Student: The target is a DUF5071 domain-containing protein from Acholeplasmataceae, with this sequence: MTGDILKLLSELNWNNKEKQTIAIKVLSSRKDYNFKMLIAPLQNEFYENQGIWWKDIALGCAIVLSNKSDSEIINLLPDLLVWLQDLNWPGAVEVFERLKKIPYLLIKKYLNDTIYKAQIENDDQWIEWLTLLNKSLLTL

The starting binder is this nanobody, numbered sequentially: QVQLVESGGGLVQPGGRLRLSCAASGFTSSIVAMQWYRQSPGTERELVAAIIIKDGSTDYGDSVKGRFTISRDNAKTTVYLEMNSLKPEDTATYYCSAAAGYDLYWGRGTQVTVSS

Folding the sequences together gives this model.
């Protein structure tokens, strides 16, 4: 990861709205970084080693992801569905709303696979949110 | 300016058939998928049919499987919903939707009424 991308990711922090707004705009348009880095709950160890608390940047990350096209995030869908384990996590609601805009046919398999995983793990909260997403995609 | 224009709705008797069309224009991003939703008074919109524009793969809501068929034209800018064996419970406003970029776009809807 380049130093300028890491700097932009660190500036997604909620504590400075001016820097956050700029970082969101730049990261939303840039294509030259690994978008998995925007999935803040799954990158917590990496960010901690950089002195960054993932919860401080998570909302900014989710907003950037919301500005990515369906084709840009299709390979991230299994990881994005993990963010729904706890809708109190910063960015989780924004990810949920973005996923509602994906054509059901594109997300159907990933969603079913993830519901199955959540059931095996007995993660009732994750099951609840995944089931709500599934219903929202089918009924609006 | 982005437009989705539905047509082909109308009044039909039970067991009848209709063909809906949705013409897309003005999109600057490639359309990934087009969909049909429907809504009856007092209900939420529900997915009826979907098609992936590039490869033509389709899916259907359970209540319409085997009776409705979604398809696309060769230019991939118009989709159709062929509705057969229509039932009174199919009465609804039918809305076309297109996924392009990071958003969903909606048409104004066309009314289908199935009544004797």
């Amino acid at each position: 990861m380049t130093g300028d991308i890491l700097k932009l990711l660190s500036e997604l922090n909620w504590n400075n709205k001016e820097k956050q707004t700029i970082a969101i705009k730049v990261l939303s348009s840039r294509k030259d970084y690994n978008f998995k880095m925007l999935i803040a709950p799954l990158q917590n160890e990496f960010y901690e080693n950089q002195g960054i608390w993932w919860k401080d940047i998570a909302l900014g990350c989710a907003i950037v992801l919301s500005n990515k096209s369906d084709s840009e995030i299709i390979n991230l869908l299994p990881d994005l569905l993990v963010w729904l384990q706890d809708l109190n996590w910063p960015g989780a609601v924004e990810v949920f709303e973005r996923l509602k805009k994906i054509p059901y046919l594109l997300i159907k398999k990933y969603l079913n696979d993830t519901i199955y995983k959540a059931q095996i793990e007995n993660d009732d909260q994750w099951i609840e949110w995944l089931t709500l997403l599934n219903k929202s995609l089918l009924t609006l | 300016q982005v437009q989705l224009v539905e047509s082909g709705g109308g009044l039909v008797q039970p067991g009848g058939r209709l063909r809906l069309s949705c013409a897309a224009s003005g999109f600057t991003s490639s359309i990934v998928a087009m969909q049909w939703y429907r809504q009856s008074p007092g209900t939420e919109r529900e997915l009826v049919a979907a098609i992936i524009i590039k490869d033509g793969s389709t899916d259907y809501g359970d209540s319409v499987k085997g009776r409705f068929t979604i398809s696309r034209d060769n230019a991939k800018t118009t989709v159709y919903l062929e509705m057969n064996s229509l039932k009174p419970e199919d009465t609804a406003t039918y809305y076309c939707s297109a996924a392009a970029g990071y958003d969903l776009y909606w048409g104004r809807g066309t009314q289908v009424t199935v009544s004797s």

All structures and binding effects here are computed estimates that experiments would have to confirm.

The binder's Tyr102, in CDR3, packs against target Asn67. What consequence does Y102K have for binding?

Tutor: Predicted binding becomes much stronger, so this mutant becomes the parent. Lys102 still rests on Asn67 and sits near the like-charged target Lys101, so the contacts don't explain the gain.

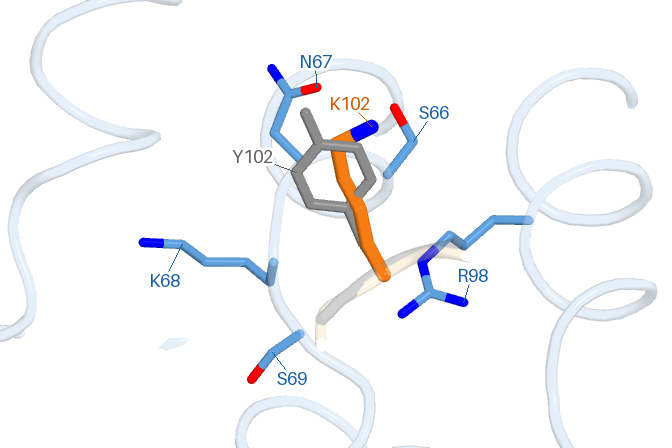
Y102K near target Asn67 and Arg98, with the old side chain gray, the new one orange and target residues blue. In every panel, a dashed line is a polar contact in that particular model; the text goes by what most predictions agree on, which may be fewer bonds.

Student: Binder Leu104, also in CDR3, lies against target Lys101. What happens with L104K?

Tutor: Modelled binding deteriorates sharply. The lysine touches target Lys101 and Leu140, but probably pays for bringing positive charge beside another lysine.

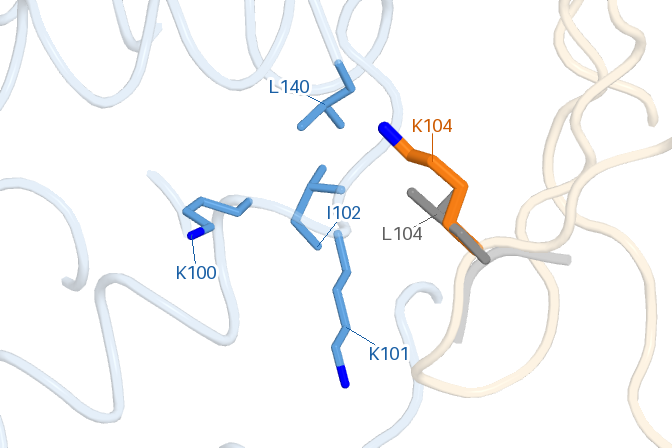
L104K with target Lys100, Lys101 and Leu140.

Student: In the binder, CDR1's Val32 grazes target Ser71 and Leu106, and CDR2's Ile52 packs on target Leu105 and Leu106. Do V32I, I52L and L104I together gain affinity?

Tutor: No, they reduce predicted affinity. Ile32 reaches target Asp70 and the other two keep their partners, while binder Gln35 loses target Pro103. No one substitution can be blamed.

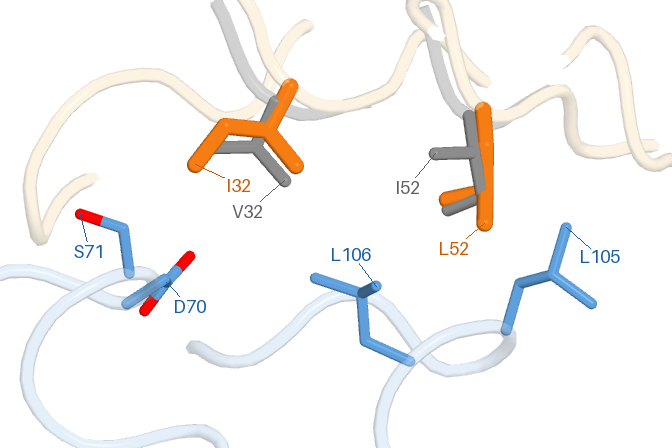
I52L and V32I with target Asp70, Ser71, Leu105 and Leu106.

Student: Binder Ala33 sits on target Pro103, Ala50 sits on target Leu105, and Gly101 makes a backbone hydrogen bond with target Asp70. Would A33K, A50V and G101Q bind weaker than the parent, or stronger?

Tutor: Much weaker, by prediction, and no reliable complex emerges. Three small residues grow at once, which may crowd the interface.

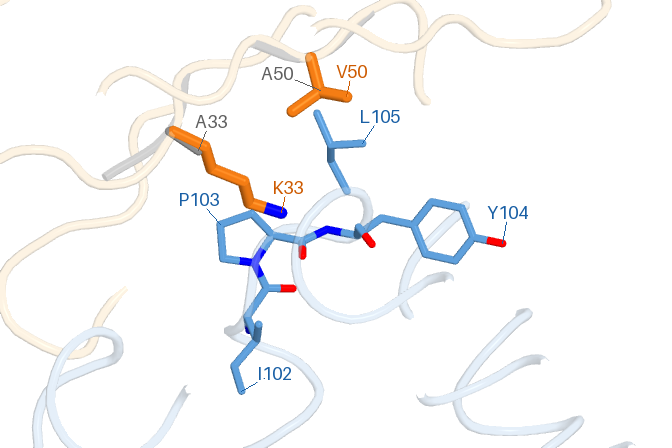
A33K and A50V laid onto the parent's pose, near target Pro103 and Leu105.

Student: Evaluate G101A alone, at that same backbone bond: better binder, worse, or equivalent?

Tutor: A worse binder, as computed. The bond to target Asp70 survives, so the contacts offer no clear cause.

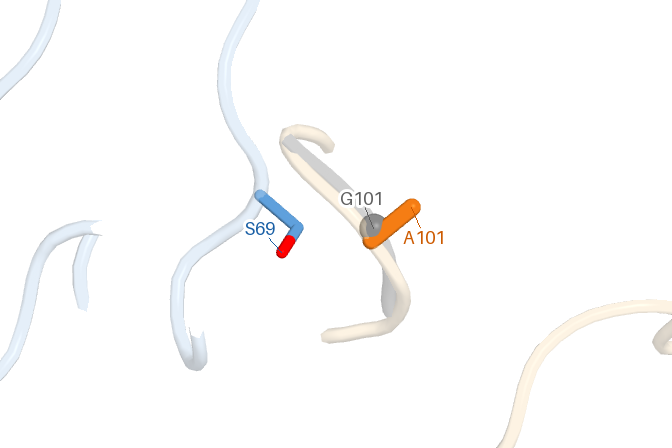
G101A beside target Ser69.

Student: Binder Asp103 forms a salt bridge with target Lys101. Does D103V, with A50P over target Leu105 and K102R over target Asn67, weaken binding?

Tutor: Yes, it is predicted to. Pro50 and Arg102 keep those partners, but Val103 has no steady contact. Losing the salt bridge plausibly contributes.

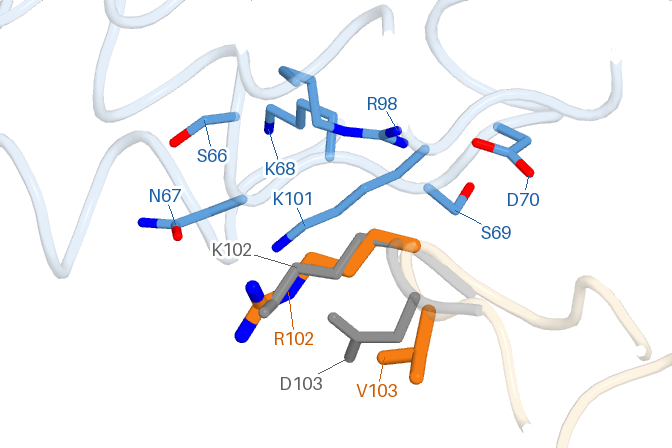
K102R and D103V near target Asn67, Arg98 and Lys101.

Student: Binder Ala99, in CDR3, touches target Pro103. What consequence does A99N have alongside I52L and G101A?

Tutor: Predicted binding becomes stronger, and all three enter the parent. Asn99 keeps Pro103 and adds a hydrogen bond to the backbone of target Lys101. Leu52 and Ala101 retain their contacts, while binder Val32 settles on Pro103 and Leu104 on target Leu140. The new bond is an attractive explanation, since G101A alone scores worse, but A99N is not isolated.

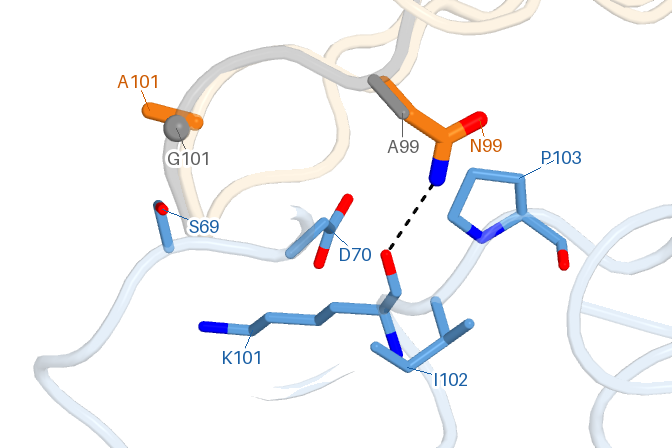
A99N and G101A with target Asp70, Lys101 and Pro103.

Student: Binder Asp59, in CDR2, touches target Leu105 and pairs with target Lys108. What happens with D59G, plus D103G at the other salt bridge and L104R beside target Leu140?

Tutor: Binding is expected to deteriorate severely, with no dependable pose. Removing two acids and adding an arginine probably suits this lysine-rich surface poorly.

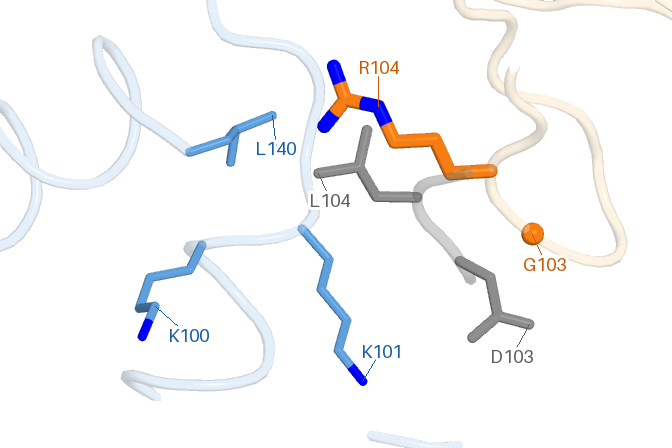
L104R and D103G near target Lys100, Lys101 and Leu140.

Student: Do L52I, D59E and L104Y, at the binder's contacts with target Leu106, Lys108 and Leu140, raise affinity?

Tutor: No, computed affinity falls steeply. Ile52 keeps both target leucines, Glu59 keeps the salt bridge, and Tyr104 touches target Lys101 and Leu140. But binder Val32 loses target Pro103 and framework Leu47 loses target Tyr104, suggesting that bulkier side chains shift the fit.

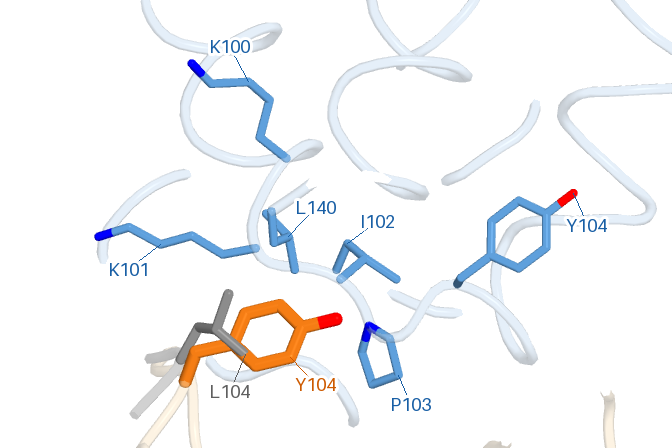
L104Y with target Lys101, Pro103 and Leu140.

Student: Would A33I, D59E and K102R, where the binder meets target Pro103, Lys108 and Asn67, bind weaker or stronger?

Tutor: Far weaker, the prediction says, and the pose is uncertain. Two substitutions preserve charge, so crowding by Ile33 is a suspect, though both also appear in other weaker mutants.

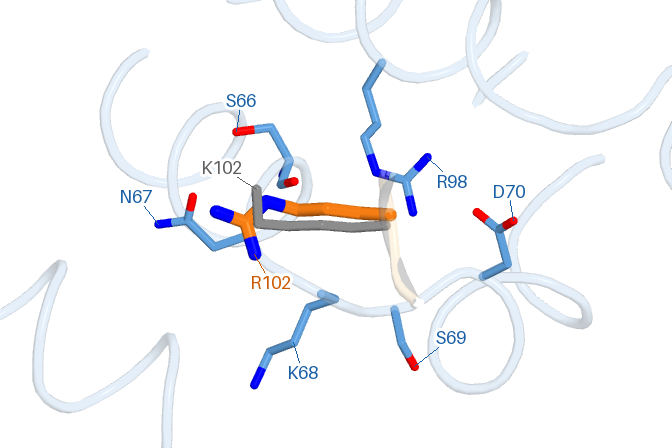
K102R near target Asn67, Asp70 and Arg98.

Student: Binder Ile51 only brushes target Leu105. Evaluate I51L with D59Q and K102Q, which neutralize the residues facing target Lys108 and Asn67.

Tutor: A much worse binder, as modelled. Leu51 remains marginal and Gln102 stays on Asn67. Gln59 touches target Tyr104, Leu105 and Lys108 without a salt bridge, which may matter, and packing by binder Val32, Leu47 and Leu104 is partly lost.

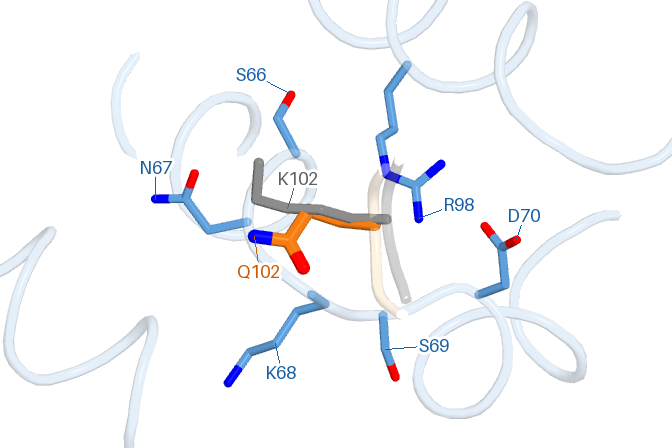
K102Q near target Asn67, Asp70 and Arg98.

Student: Does D59N alone, at the salt bridge with target Lys108, make a weaker binder?

Tutor: Yes, predicted binding weakens. Asn59 still touches target Leu105 and hydrogen-bonds to Lys108. With the shape nearly unchanged, the negative charge appears to be what counts.

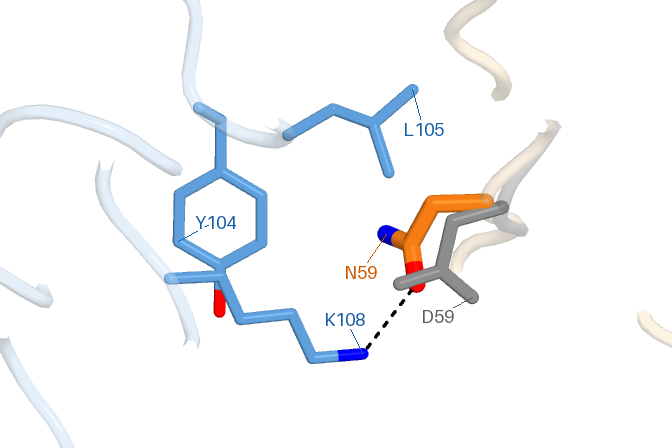
D59N with target Tyr104, Leu105 and Lys108.

Student: Binder Thr58, in CDR2, skims target Leu105, while Val32 rests on target Pro103 and Leu104 on target Leu140. What do V32I, T58F and L104I do to binding?

Tutor: It becomes stronger in the prediction, and this is the new parent. Ile32 moves to target Asp70 and Ile104 to target Lys101, while Phe58 hardly meets the target. Both isoleucines appeared in a weaker mutant earlier, so either Phe58 or the changed background may matter. The contacts can't say which.

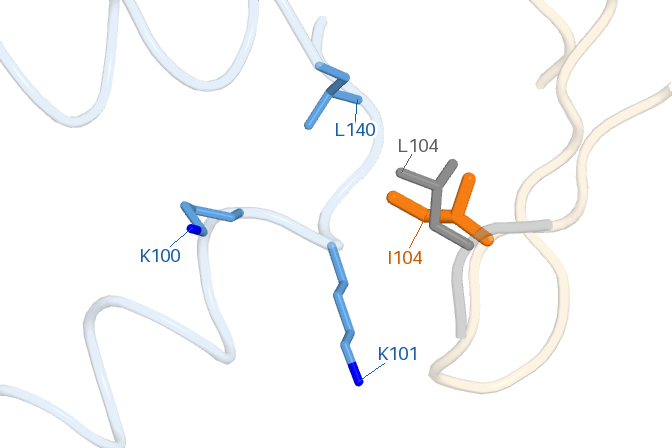
L104I with target Lys100, Lys101 and Leu140.

Student: What happens with A33F and A50H, at the binder's alanines on target Pro103 and Leu105, plus the peripheral F58M?

Tutor: Predicted binding deteriorates badly, leaving no trustworthy pose. Rings probably don't fit where methyl groups lay against the target.

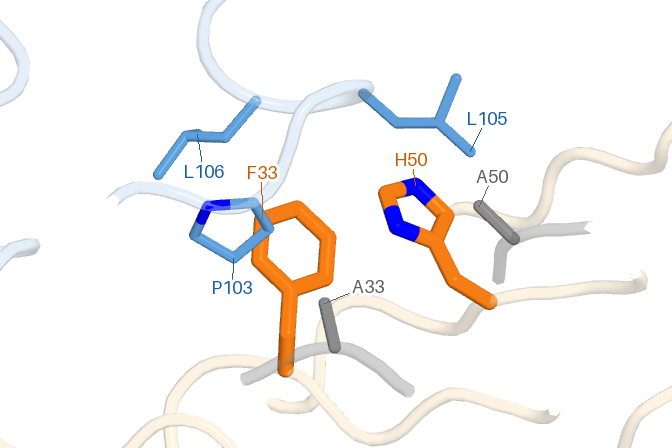
A33F and A50H near target Pro103, Leu105 and Leu106.

Student: Binder Phe58 just grazes target Leu105. Is F58W a gain-of-affinity substitution?

Tutor: No, computed affinity is about unchanged, and the parent stays. Trp58 makes as little contact, so a larger ring seems to add nothing.

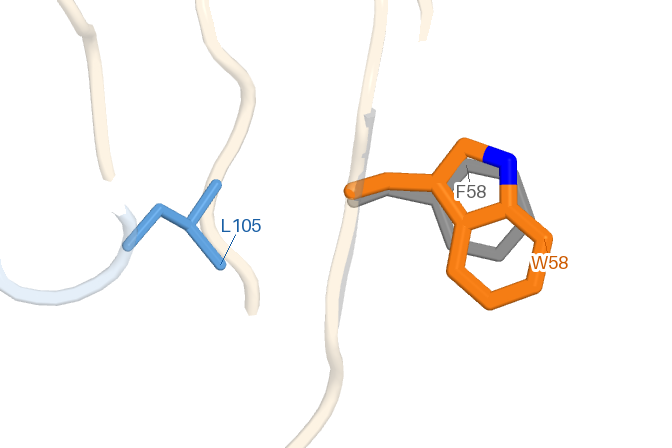
F58W beside target Leu105.

Student: Binder Leu52 covers target Leu105 and Leu106. Would L52E, with A33T on target Pro103 and I51L at the margin, bind weaker or stronger?

Tutor: Much weaker, as modelled. Thr33 adds Leu106 and Leu51 stays marginal, but Glu52 loses Leu105, and binder Ile32 loses target Asp70. A charge on this hydrophobic patch is probably costly.

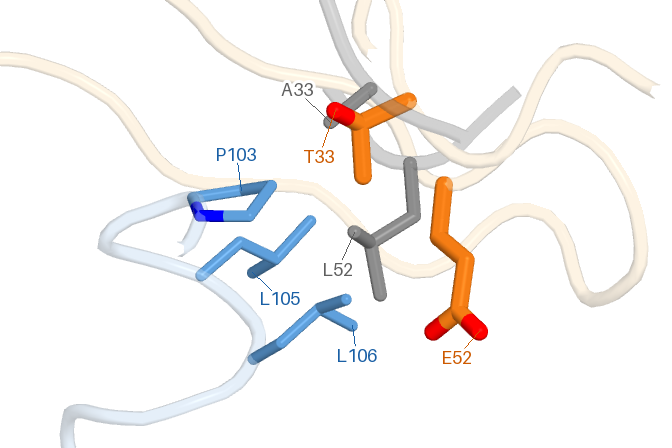
L52E and A33T with target Pro103, Leu105 and Leu106.

Student: Evaluate A33T, I51F and L52K at those same binder positions.

Tutor: A far worse binder by prediction, without a credible pose. The leucine patch may dislike either charge, though both mutants also share A33T.

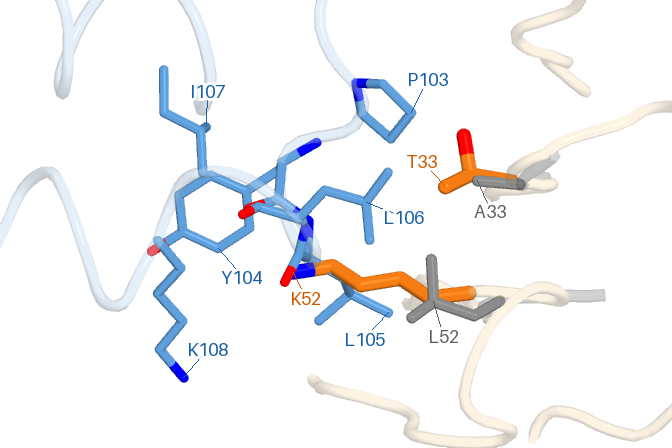
L52K and A33T laid onto the parent's pose, near target Pro103, Leu105 and Leu106.

Student: Do A50M and L52Y, over target Leu105, and D59M, opposite target Lys108, weaken the binder?

Tutor: Yes, greatly in the prediction, and no pose is convincing. Extra bulk and a lost charge pair could both contribute.

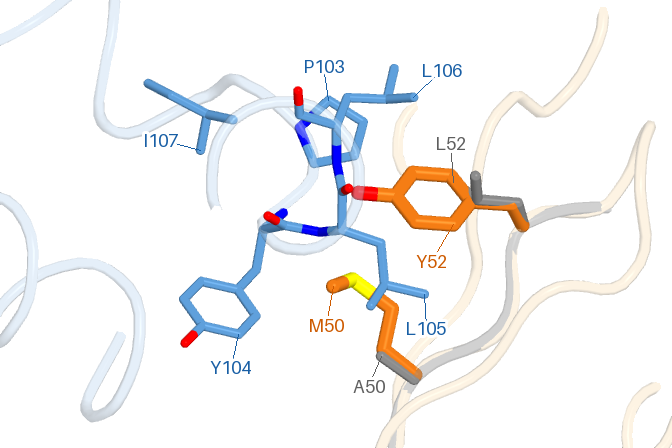
L52Y and A50M laid onto the parent's pose, near target Leu105 and Leu106.

Student: Which design comes out best?

Tutor: The one carrying V32I, I52L, T58F, A99N, G101A, Y102K and L104I. It is predicted to bind far better than the start, with a confidently modelled interface: QVQLVESGGGLVQPGGRLRLSCAASGFTSSIIAMQWYRQSPGTERELVAAILIKDGSFDYGDSVKGRFTISRDNAKTTVYLEMNSLKPEDTATYYCSANAAKDIYWGRGTQVTVSS

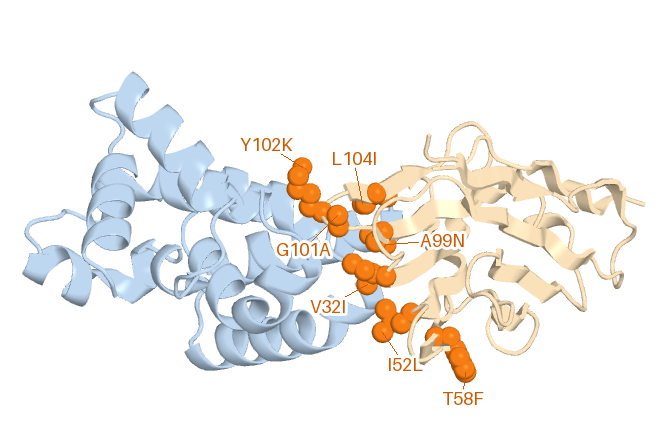
The final complex, with the target pale blue, the binder pale orange and side chains that differ from the start as orange spheres.

Student: So what does this target want from a binder?

Tutor: The predictions favor a close, nonpolar fit over target Pro103, Leu105 and Leu106, using alanines at binder positions 33 and 50 and an aliphatic residue such as leucine at 52. They favor aspartate at 59, opposite target Lys108.

In CDR3, they favor lysine over tyrosine at 102, an aliphatic residue at 104 and, within a combination, Asn99 bonding to the backbone of target Lys101. Binder Ala101 holds a backbone bond to target Asp70, which Ile32 also touches. Framework residues Tyr37, Glu44, Arg45, Leu47 and Trp106 grip the target's end, Leu137 to Leu140, though none is varied here.

The clearest things to avoid are positive charge at 104 and losing the charge at 59. Bulk at 33 or 50, charge at 52 and removing Asp103 also look unfavorable in the predictions, but that evidence comes only from combined substitutions.